How does a binder grip a surface that is both greasy and charged? This site, on a HigA2-like helix-turn-helix domain-containing protein from Caudoviricetes, mixes leucines and isoleucines with arginines, lysines and acids across helices and loops. Covering the nonpolar side chains is favorable, but burying a charge without a partner is costly.

Target sequence: MSNNLYDLFEEDPTKASLLQVKAHVAIVIIQHVRASGLSQAEVGRLAKLTQPRVSELMRGRLHLFSLQALLNFAHRIGVPTNSACDGIQHVLRLG

Starting nanobody: QVQLQESGGGLVQAGGSLRLSCAASGTTSRIYIMGWYRQAPGKERELVASIFPGGNAFYADSVKGRFTISRDNAKNTVYLQMNSLKPEDTAVYYCAVSRGLGFLSPEDYDYWGQGTQVTVSS

Predicted complex (target, then binder):
């Protein structure tokens, strides 16, 4: 049995597109948080998440988050919605 | 097991360019996240850039706009194009592979190369 998450996403083009969207949103979130200078505890208060949960996101552990969770996170910390979605609309258009 | 072979390091004058390559080989052909780390003398190892299979890239603030990470999935190879090099970029550069646990901390990467020296003279 493969332990490689890449195999799971590559078997289904729709799942591969979902990973690409999640990665984009997560990268935007992480860059926004780093630019803000906020501590993970402060981010947790804004996002209504525990500090360990914020740490998992800041490490880029995308398998622990649904796309909805990532988008809610982005909204709560003040990432503009167009910034979070910019550059990925074409990936989602047909999938 | 995955083996990583870096190449392309060397000595370059400030303002110059280098392109690093890292080829992955071994018993698995599927790789989730590839990245470059660097370590200067007396400093902690730091993330330079990471790339997902779909081409999404993350860059450290210190290299954003100057460095570009790319990958060739068919060859399991990652590249780091380094432009406008500064003496502060002098370090040993390491290629690393994560099989999906995360990408921003060194402990999230499962396999590491031996490193290639990049030296930028002023």
């Amino acid at each position: 049995m493969s332990n490689n998450l890449y195999d799971l996403f590559e078997e289904d083009p729709t799942k591969a597109s979902l990973l690409q969207v999640k990665a984009h949103v997560a990268i935007v979130i992480i860059q926004h948080v780093r630019a803000s200078g906020l501590s993970q505890a402060e981010v947790g208060r804004l996002a209504k998440l525990t500090q360990p949960r914020v740490s998992e996101l800041m490490r880029g552990r995308l398998h622990l988050f649904s796309l909805q969770a990532l988008l809610n996170f982005a909204h709560r910390i003040g990432v503009p919605t167009n910034s979070a979605c910019d550059g990925i609309q074409h990936v989602l258009r047909l999938g | 097991q995955v083996q990583l072979q870096e190449s392309g390091g060397g000595l370059v004058q400030a303002g110059g360019s280098l392109r690093l390559s890292c080829a992955a080989s071994g018993t698995t052909s599927r790789i989730y996240i590839m990245g470059w780390y660097r370590q200067a003398p007396g400093k902690e190892r730091e993330l330079v850039a990471s790339i997902f299979p779909g081409g999404n890239a993350f860059y450290a603030d210190s290299v954003k706009g100057r460095f570009t990470i790319s990958r060739d999935n068919a060859k399991n190879t990652v590249y780091l194009q380094m432009n406008s090099l500064k003496p502060e970029d002098t370090a040993v550069y390491y290629c690393a592979v994560s099989r999906g646990l995360g990408f921003l901390s060194p402990e999230d990467y499962d396999y590491w190369g031996q490193g290639t020296q990049v030296t930028v003279s002023s």

All structures and outcomes here are computed, and none is measured. Numbering runs sequentially along each chain, with no antibody scheme. Every edit is in the binder, whose three binding loops are CDR1, CDR2 and CDR3. Each mutant is made from and compared with the template, the best design so far.

## Mutant 1

Does R30N + G54N leave binding unchanged?

Prediction: No, binding goes down. In the template, Arg30 of CDR1 rests against target Asp7, and Gly54 of CDR2 grazes target Gln20. The mutant cannot be placed reliably, so lost charge and added bulk both remain possible causes.

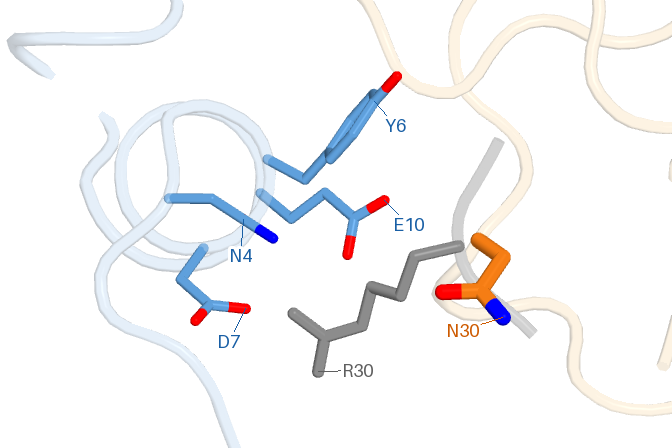
R30N near target Asp7 and Glu10, with the old side chain gray, the new one orange and target residues blue. Only one of the repeated predictions is pictured each time, with dashes for its possible hydrogen bonds; the discussion ignores those that don't recur across predictions.

## Mutant 2

What does R30Q + P53S + L104Q mean for target engagement?

Prediction: Probably much weaker engagement. Leu104 of CDR3 lies against target Ile30 and Arg59, with a backbone hydrogen bond to the latter. Polar glutamine may suit that spot poorly, but Arg30 and the rigid Pro53 go too, and no trustworthy pose emerges.

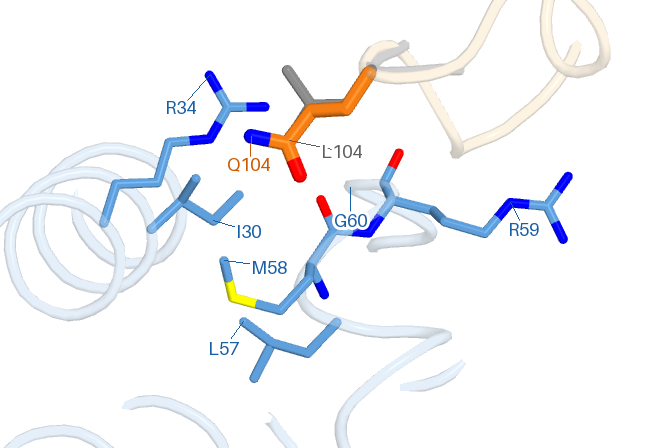
L104Q, overlaid on the template's pose, near target Ile30 and Arg59.

## Mutant 3

In which direction does N56Y + G102W shift affinity?

Prediction: Downward; affinity likely drops sharply. Binder Asn56 hydrogen-bonds to the backbone of target Gln20, while Gly102 skims target Arg59, Gly60 and Arg61. Two large rings may crowd these places, though the mutant's placement is too uncertain to tell.

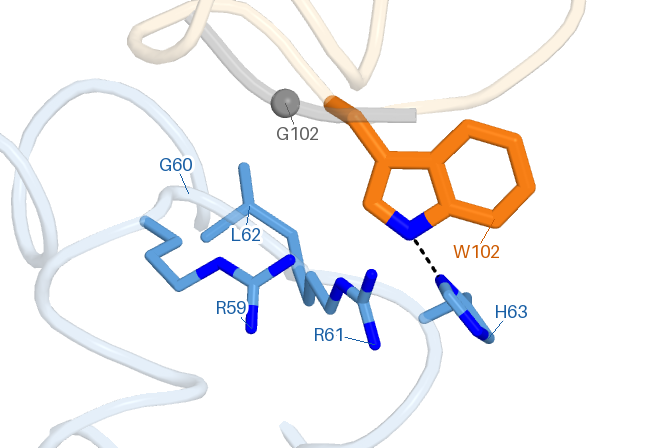
G102W beside target Arg59, Gly60 and Arg61.

## Mutant 4

A basic question: what does N56T + L104I + S105T do to affinity?

Prediction: It raises it, and this mutant becomes the template. Thr105 packs against target Arg59, which serine only brushed. Ile104 keeps leucine's packing but not its backbone hydrogen bond, and Thr56 gives up the bond to target Gln20. Binder Glu107 and Asp108 also lose their salt bridges to Arg59. With so much lost, the contacts do not readily explain the gain.

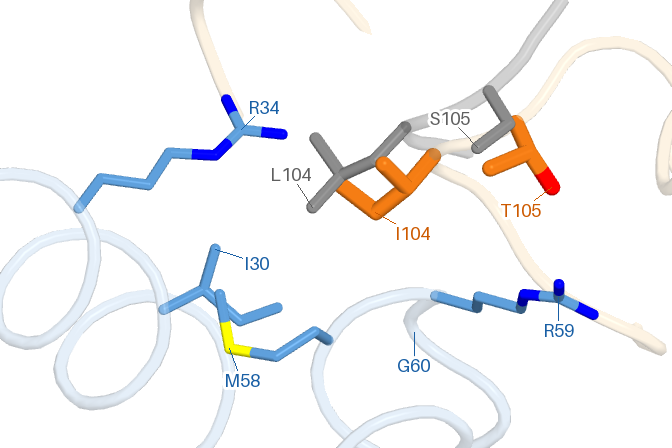
L104I + S105T near target Ile30 and Arg59.

## Mutant 5

If you tried G54Y + T56H, what would you anticipate for binding?

Prediction: A decline. Both CDR2 positions lightly touch target Gln20, and Thr56 also grazes target His24 and Ile27. The mutant has no dependable pose; perhaps this stretch prefers small side chains.

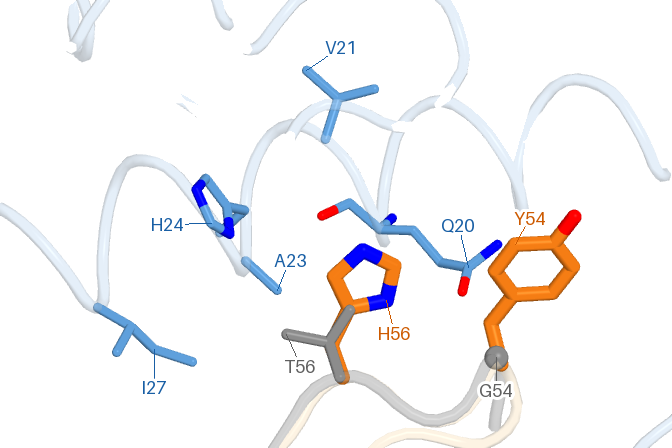
G54Y + T56H, overlaid on the template's pose, near target Gln20, His24 and Ile27.

## Mutant 6

Does Y32L + L101E leave binding unchanged?

Prediction: No, binding goes up, giving a new template. Leu101 of CDR3 had only slight contact. In a shifted pose, Glu101 forms a salt bridge with target Lys22, hydrogen-bonds to the backbone of target His63, and packs against that residue, Leu19 and Leu62. Pairing an acid with the lysine plausibly helps, although Y32L, without steady contact itself, may contribute.

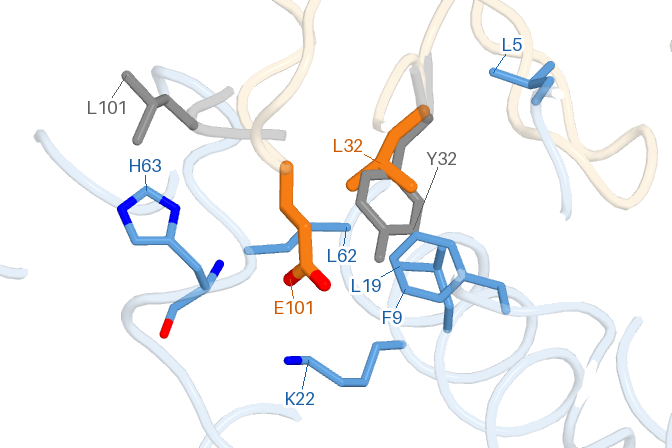
L101E + Y32L, with the old binder overlaid on the new pose, near target Leu19, Lys22 and His63.

## Mutant 7

What follows from T27L + L32V for target engagement?

Prediction: Probably stronger engagement, so both edits are kept. Neither CDR1 position steadily touches the target before or after. The pose shifts, however: binder Ser29 gains a hydrogen bond to target Glu11, and binder Ile31 meets target Ala16, while Ile104 leaves target Ile30. The edits may act indirectly, through loop shape.

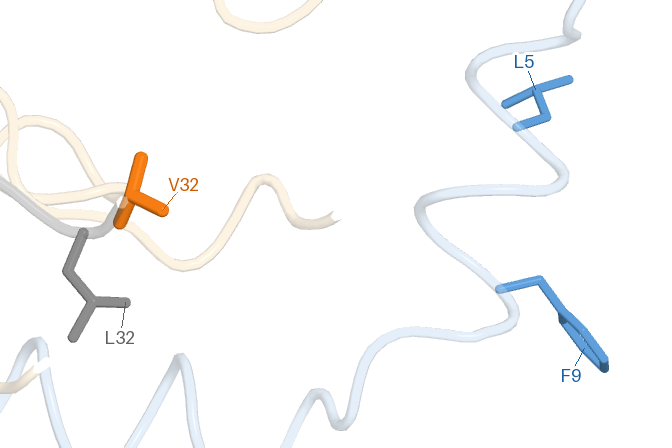
L32V with target Leu5 and Phe9.

## Mutant 8

Which way does F103S + D108L move affinity?

Prediction: Downward; affinity likely falls steeply. In CDR3, Phe103 covers target Ile27, Gly60 and Leu62, and Asp108 forms a salt bridge with target Arg61. Serine cannot supply that nonpolar surface, nor leucine that charge. Either loss could explain why no convincing pose remains.

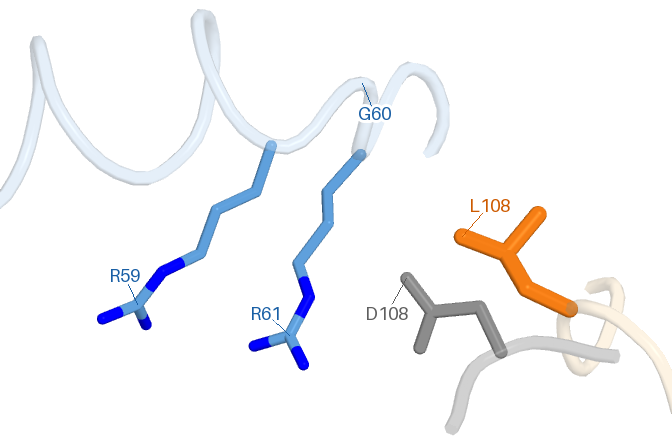
D108L, overlaid on the template's pose, beside target Arg61.

## Mutant 9

What does T28R + G55Y + F58L do to affinity?

Prediction: It greatly reduces it. Binder Phe58 lies on target Ile27 and Ile30; the smaller leucine trades Ile30 for target Gln31. Arg28 and Tyr55 add no firm contact. As the pose moves, binder Pro53 and Glu101 leave target Leu19, and the salt bridge to Lys22 breaks, which may account for much of the decline.

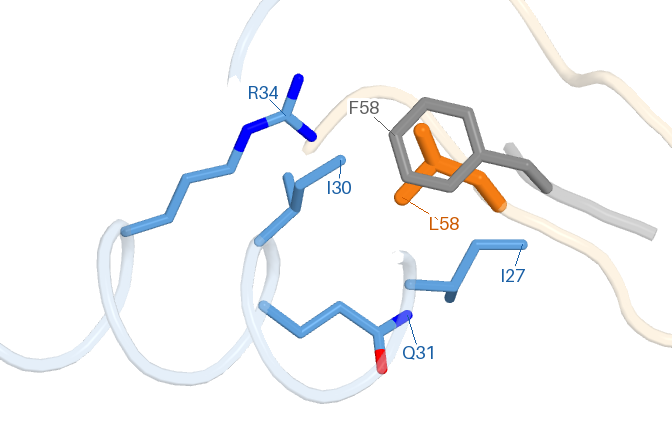
F58L near target Ile27, Ile30 and Gln31.

## Mutant 10

What would you expect for binding from R30H + E101F?

Prediction: A decline. His30 loses arginine's salt bridge to target Asp7. Phe101 cannot pair with target Lys22 and, in an altered pose, lies against target Asn3, Asn4, Leu5, Leu8 and His63. The new packing apparently fails to repay the lost charge pairs.

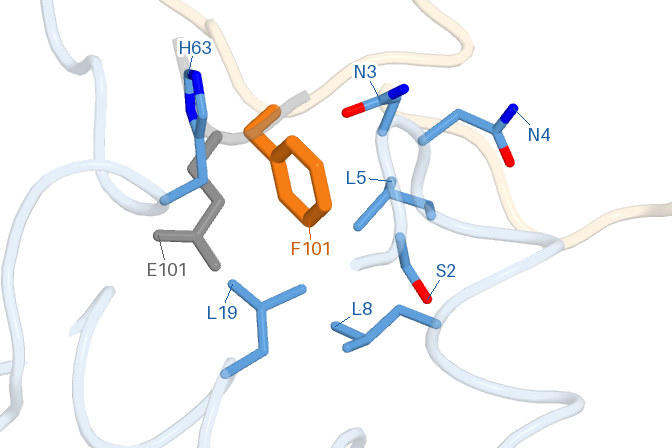
E101F near target Leu5, Leu8 and His63.

## Mutant 11

Does I31Y + F58Y leave binding unchanged?

Prediction: No, binding goes down. Binder Tyr31 keeps isoleucine's contacts with target Glu11 and Ala16 but loses Asp12. Tyr58 retains phenylalanine's packing and adds a hydrogen bond to target Arg34. An extra bond is no guarantee of improvement, perhaps because a hydroxyl must shed water to make it.

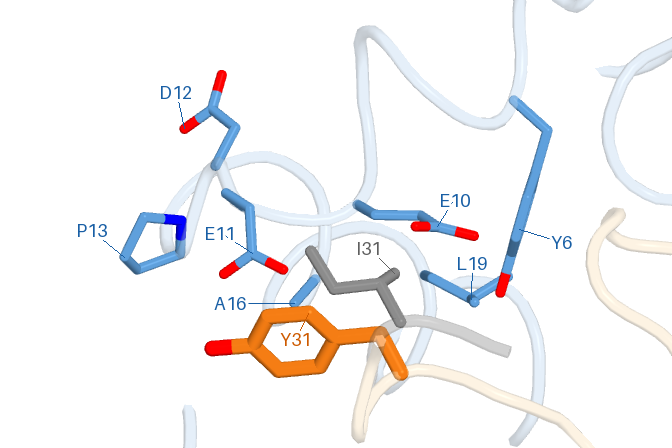
I31Y near target Glu11, Asp12 and Ala16.

## Mutant 12

What is the consequence of Y59D + F103L for target engagement?

Prediction: Probably far weaker engagement. Leu103 keeps the backbone bond to target Gly60 and still touches Gly60 and Ile27, but no longer reaches target Leu62. This suggests that the ring's breadth matters. Binder Tyr59 only grazes target Arg34, yet replacing it with an acid could also disturb the nanobody itself.

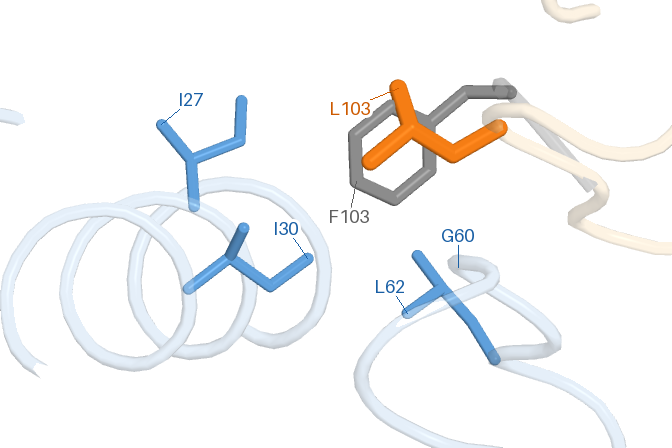
F103L among target Ile27, Gly60 and Leu62.

## Mutant 13

In which direction does G55R + I104A shift affinity?

Prediction: Downward; affinity likely drops a long way. Arg55, like glycine, merely brushes target Gln20. Ala104 gains a backbone bond to target Arg59 but loses isoleucine's packing on target Gly60. A methyl group may cover too little here, though the arginine could share the blame.

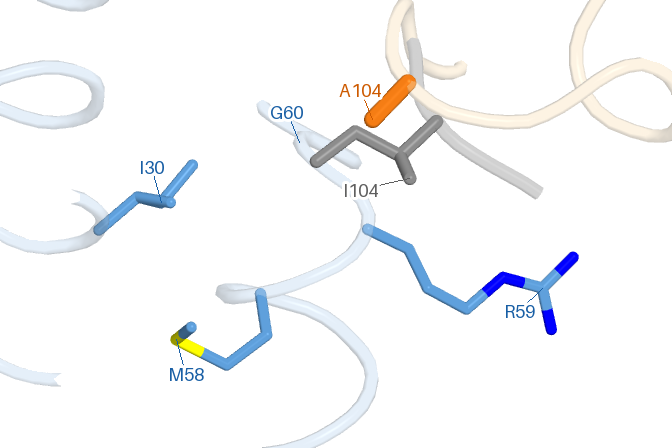
I104A beside target Arg59 and Gly60.

## Mutant 14

What does R99T + G102V do to affinity?

Prediction: It raises it, and the template takes both edits. Val102 packs against target Arg61, which glycine scarcely reached, and neighboring Phe103 gains target Ile30. Binder position 99 has no steady contact either way. The added packing may help, as may shedding a positive charge from a loop facing arginines.

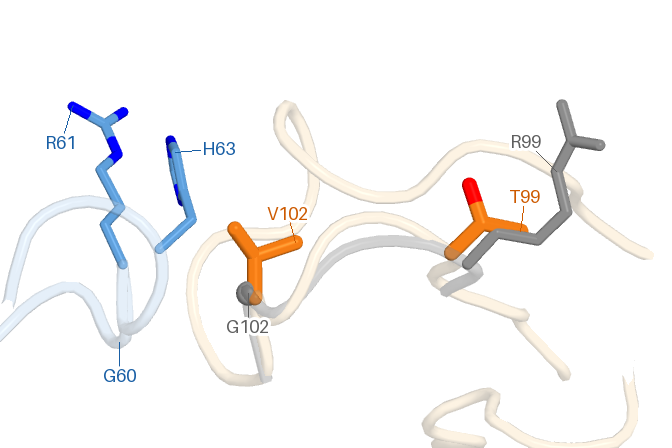
G102V + R99T with target Gly60, Arg61 and His63.

## Mutant 15

If you tried R30Y + F52W, what would you anticipate for binding?

Prediction: A large decline. Phe52 of CDR2 nestles against target Leu19, Ala23 and Leu62, while binder Arg30 now makes a backbone hydrogen bond to target Glu11. Tryptophan may fit that nonpolar patch badly, but without a reliable pose this is conjecture.

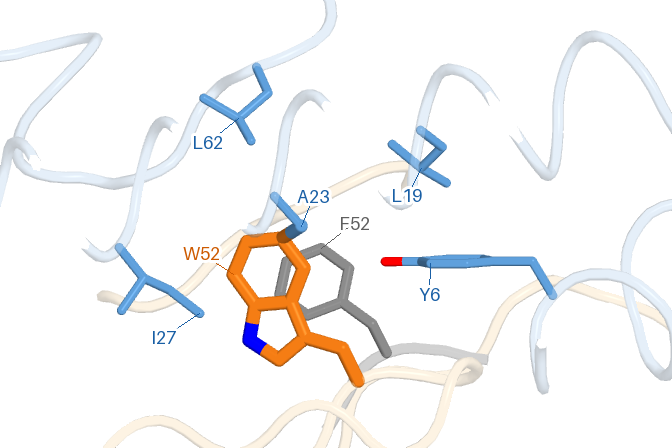
F52W near target Leu19, Ala23 and Leu62.

## Mutant 16

Does F52L + V102L leave binding unchanged?

Prediction: No, binding goes far down, and no credible pose is found. Leucine removes the ring from binder position 52 and lengthens the side chain facing target Arg61 at 102. Both edits preserve nonpolar character, so shape probably matters at one position or both.

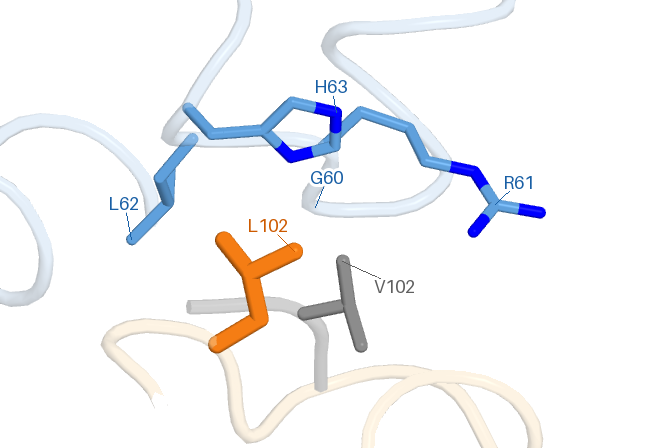
V102L beside target Gly60 and Arg61.

## Mutant 17

What follows from R30K + E101H for target engagement?

Prediction: Probably much weaker engagement, with no dependable pose. Lysine preserves the charge at binder position 30, but histidine cannot reproduce Glu101's salt bridge with target Lys22. The acid looks important, although both attempts to replace it also change Arg30.

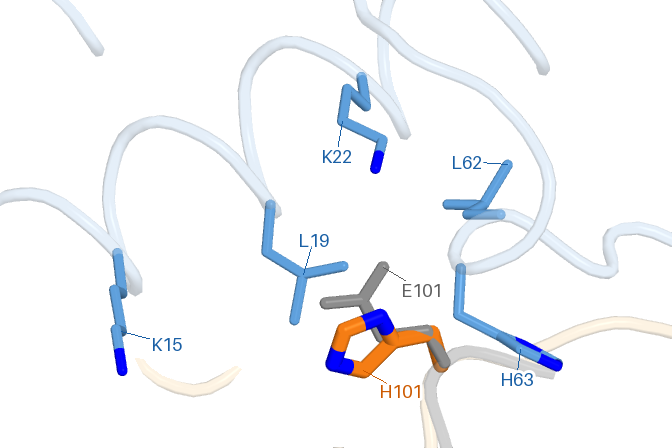
E101H near target Leu19, Lys22 and His63.

## Mutant 18

Which way does F58M + I104L move affinity?

Prediction: Downward; affinity likely drops. Leu104 matches isoleucine's contacts with target Arg59 and Gly60. Met58 holds target Ile27 and Ile30 but loses Arg34, whose salt bridge with binder Asp61 also disappears. Those losses may outweigh a new backbone bond from binder Gly100 to target His63.

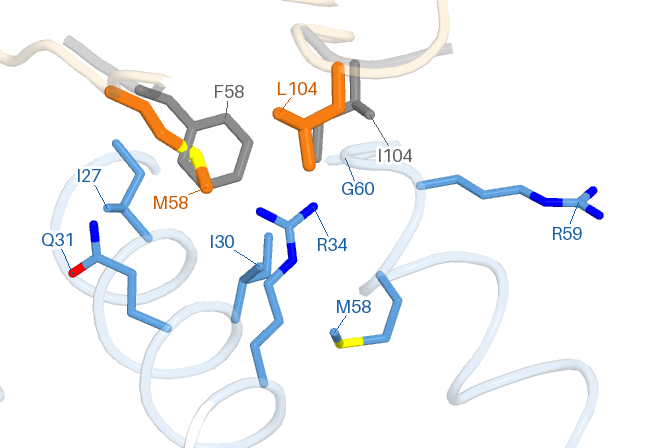
I104L + F58M near target Ile27, Ile30, Arg34 and Arg59.

## What the target wants

The best design is mutant 14, predicted to bind far better than the start, with a confidently modelled interface. It carries T27L + Y32V + N56T + R99T + L101E + G102V + L104I + S105T.

Final sequence: QVQLQESGGGLVQAGGSLRLSCAASGLTSRIVIMGWYRQAPGKERELVASIFPGGTAFYADSVKGRFTISRDNAKNTVYLQMNSLKPEDTAVYYCAVSTGEVFITPEDYDYWGQGTQVTVSS

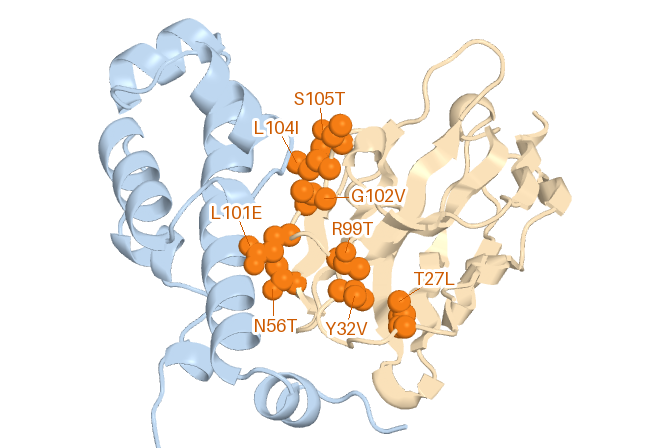
The whole final complex, with the target pale blue, the binder pale orange and side chains that differ from the start as orange spheres.

The predictions favor phenylalanines at binder positions 52, 58 and 103, together covering target Leu19, Ala23, Ile27, Ile30 and Leu62. Around them, they favor acids facing the target's positive charges: Glu101 with Lys22, Asp108 with Arg61, and framework Asp61 with Arg34.

Along the target's Arg59 to Arg61 loop, the favored binder residues are the branched Val102, Ile104 and Thr105, with backbone hydrogen bonds from Phe103 and Thr105. Binder Arg30 and Ile31 hold the region around target Glu11, Pro53 rests on target Leu19, and Thr56 hydrogen-bonds to target Gln20 in the final model.

The predictions argue against resizing the three phenylalanines, removing Glu101 or Asp108, replacing Arg30, shrinking position 104 or making it polar, and enlarging binder positions 54 to 56. Since every mutant combines edits, these preferences are inferences from patterns, with no single edit tested alone.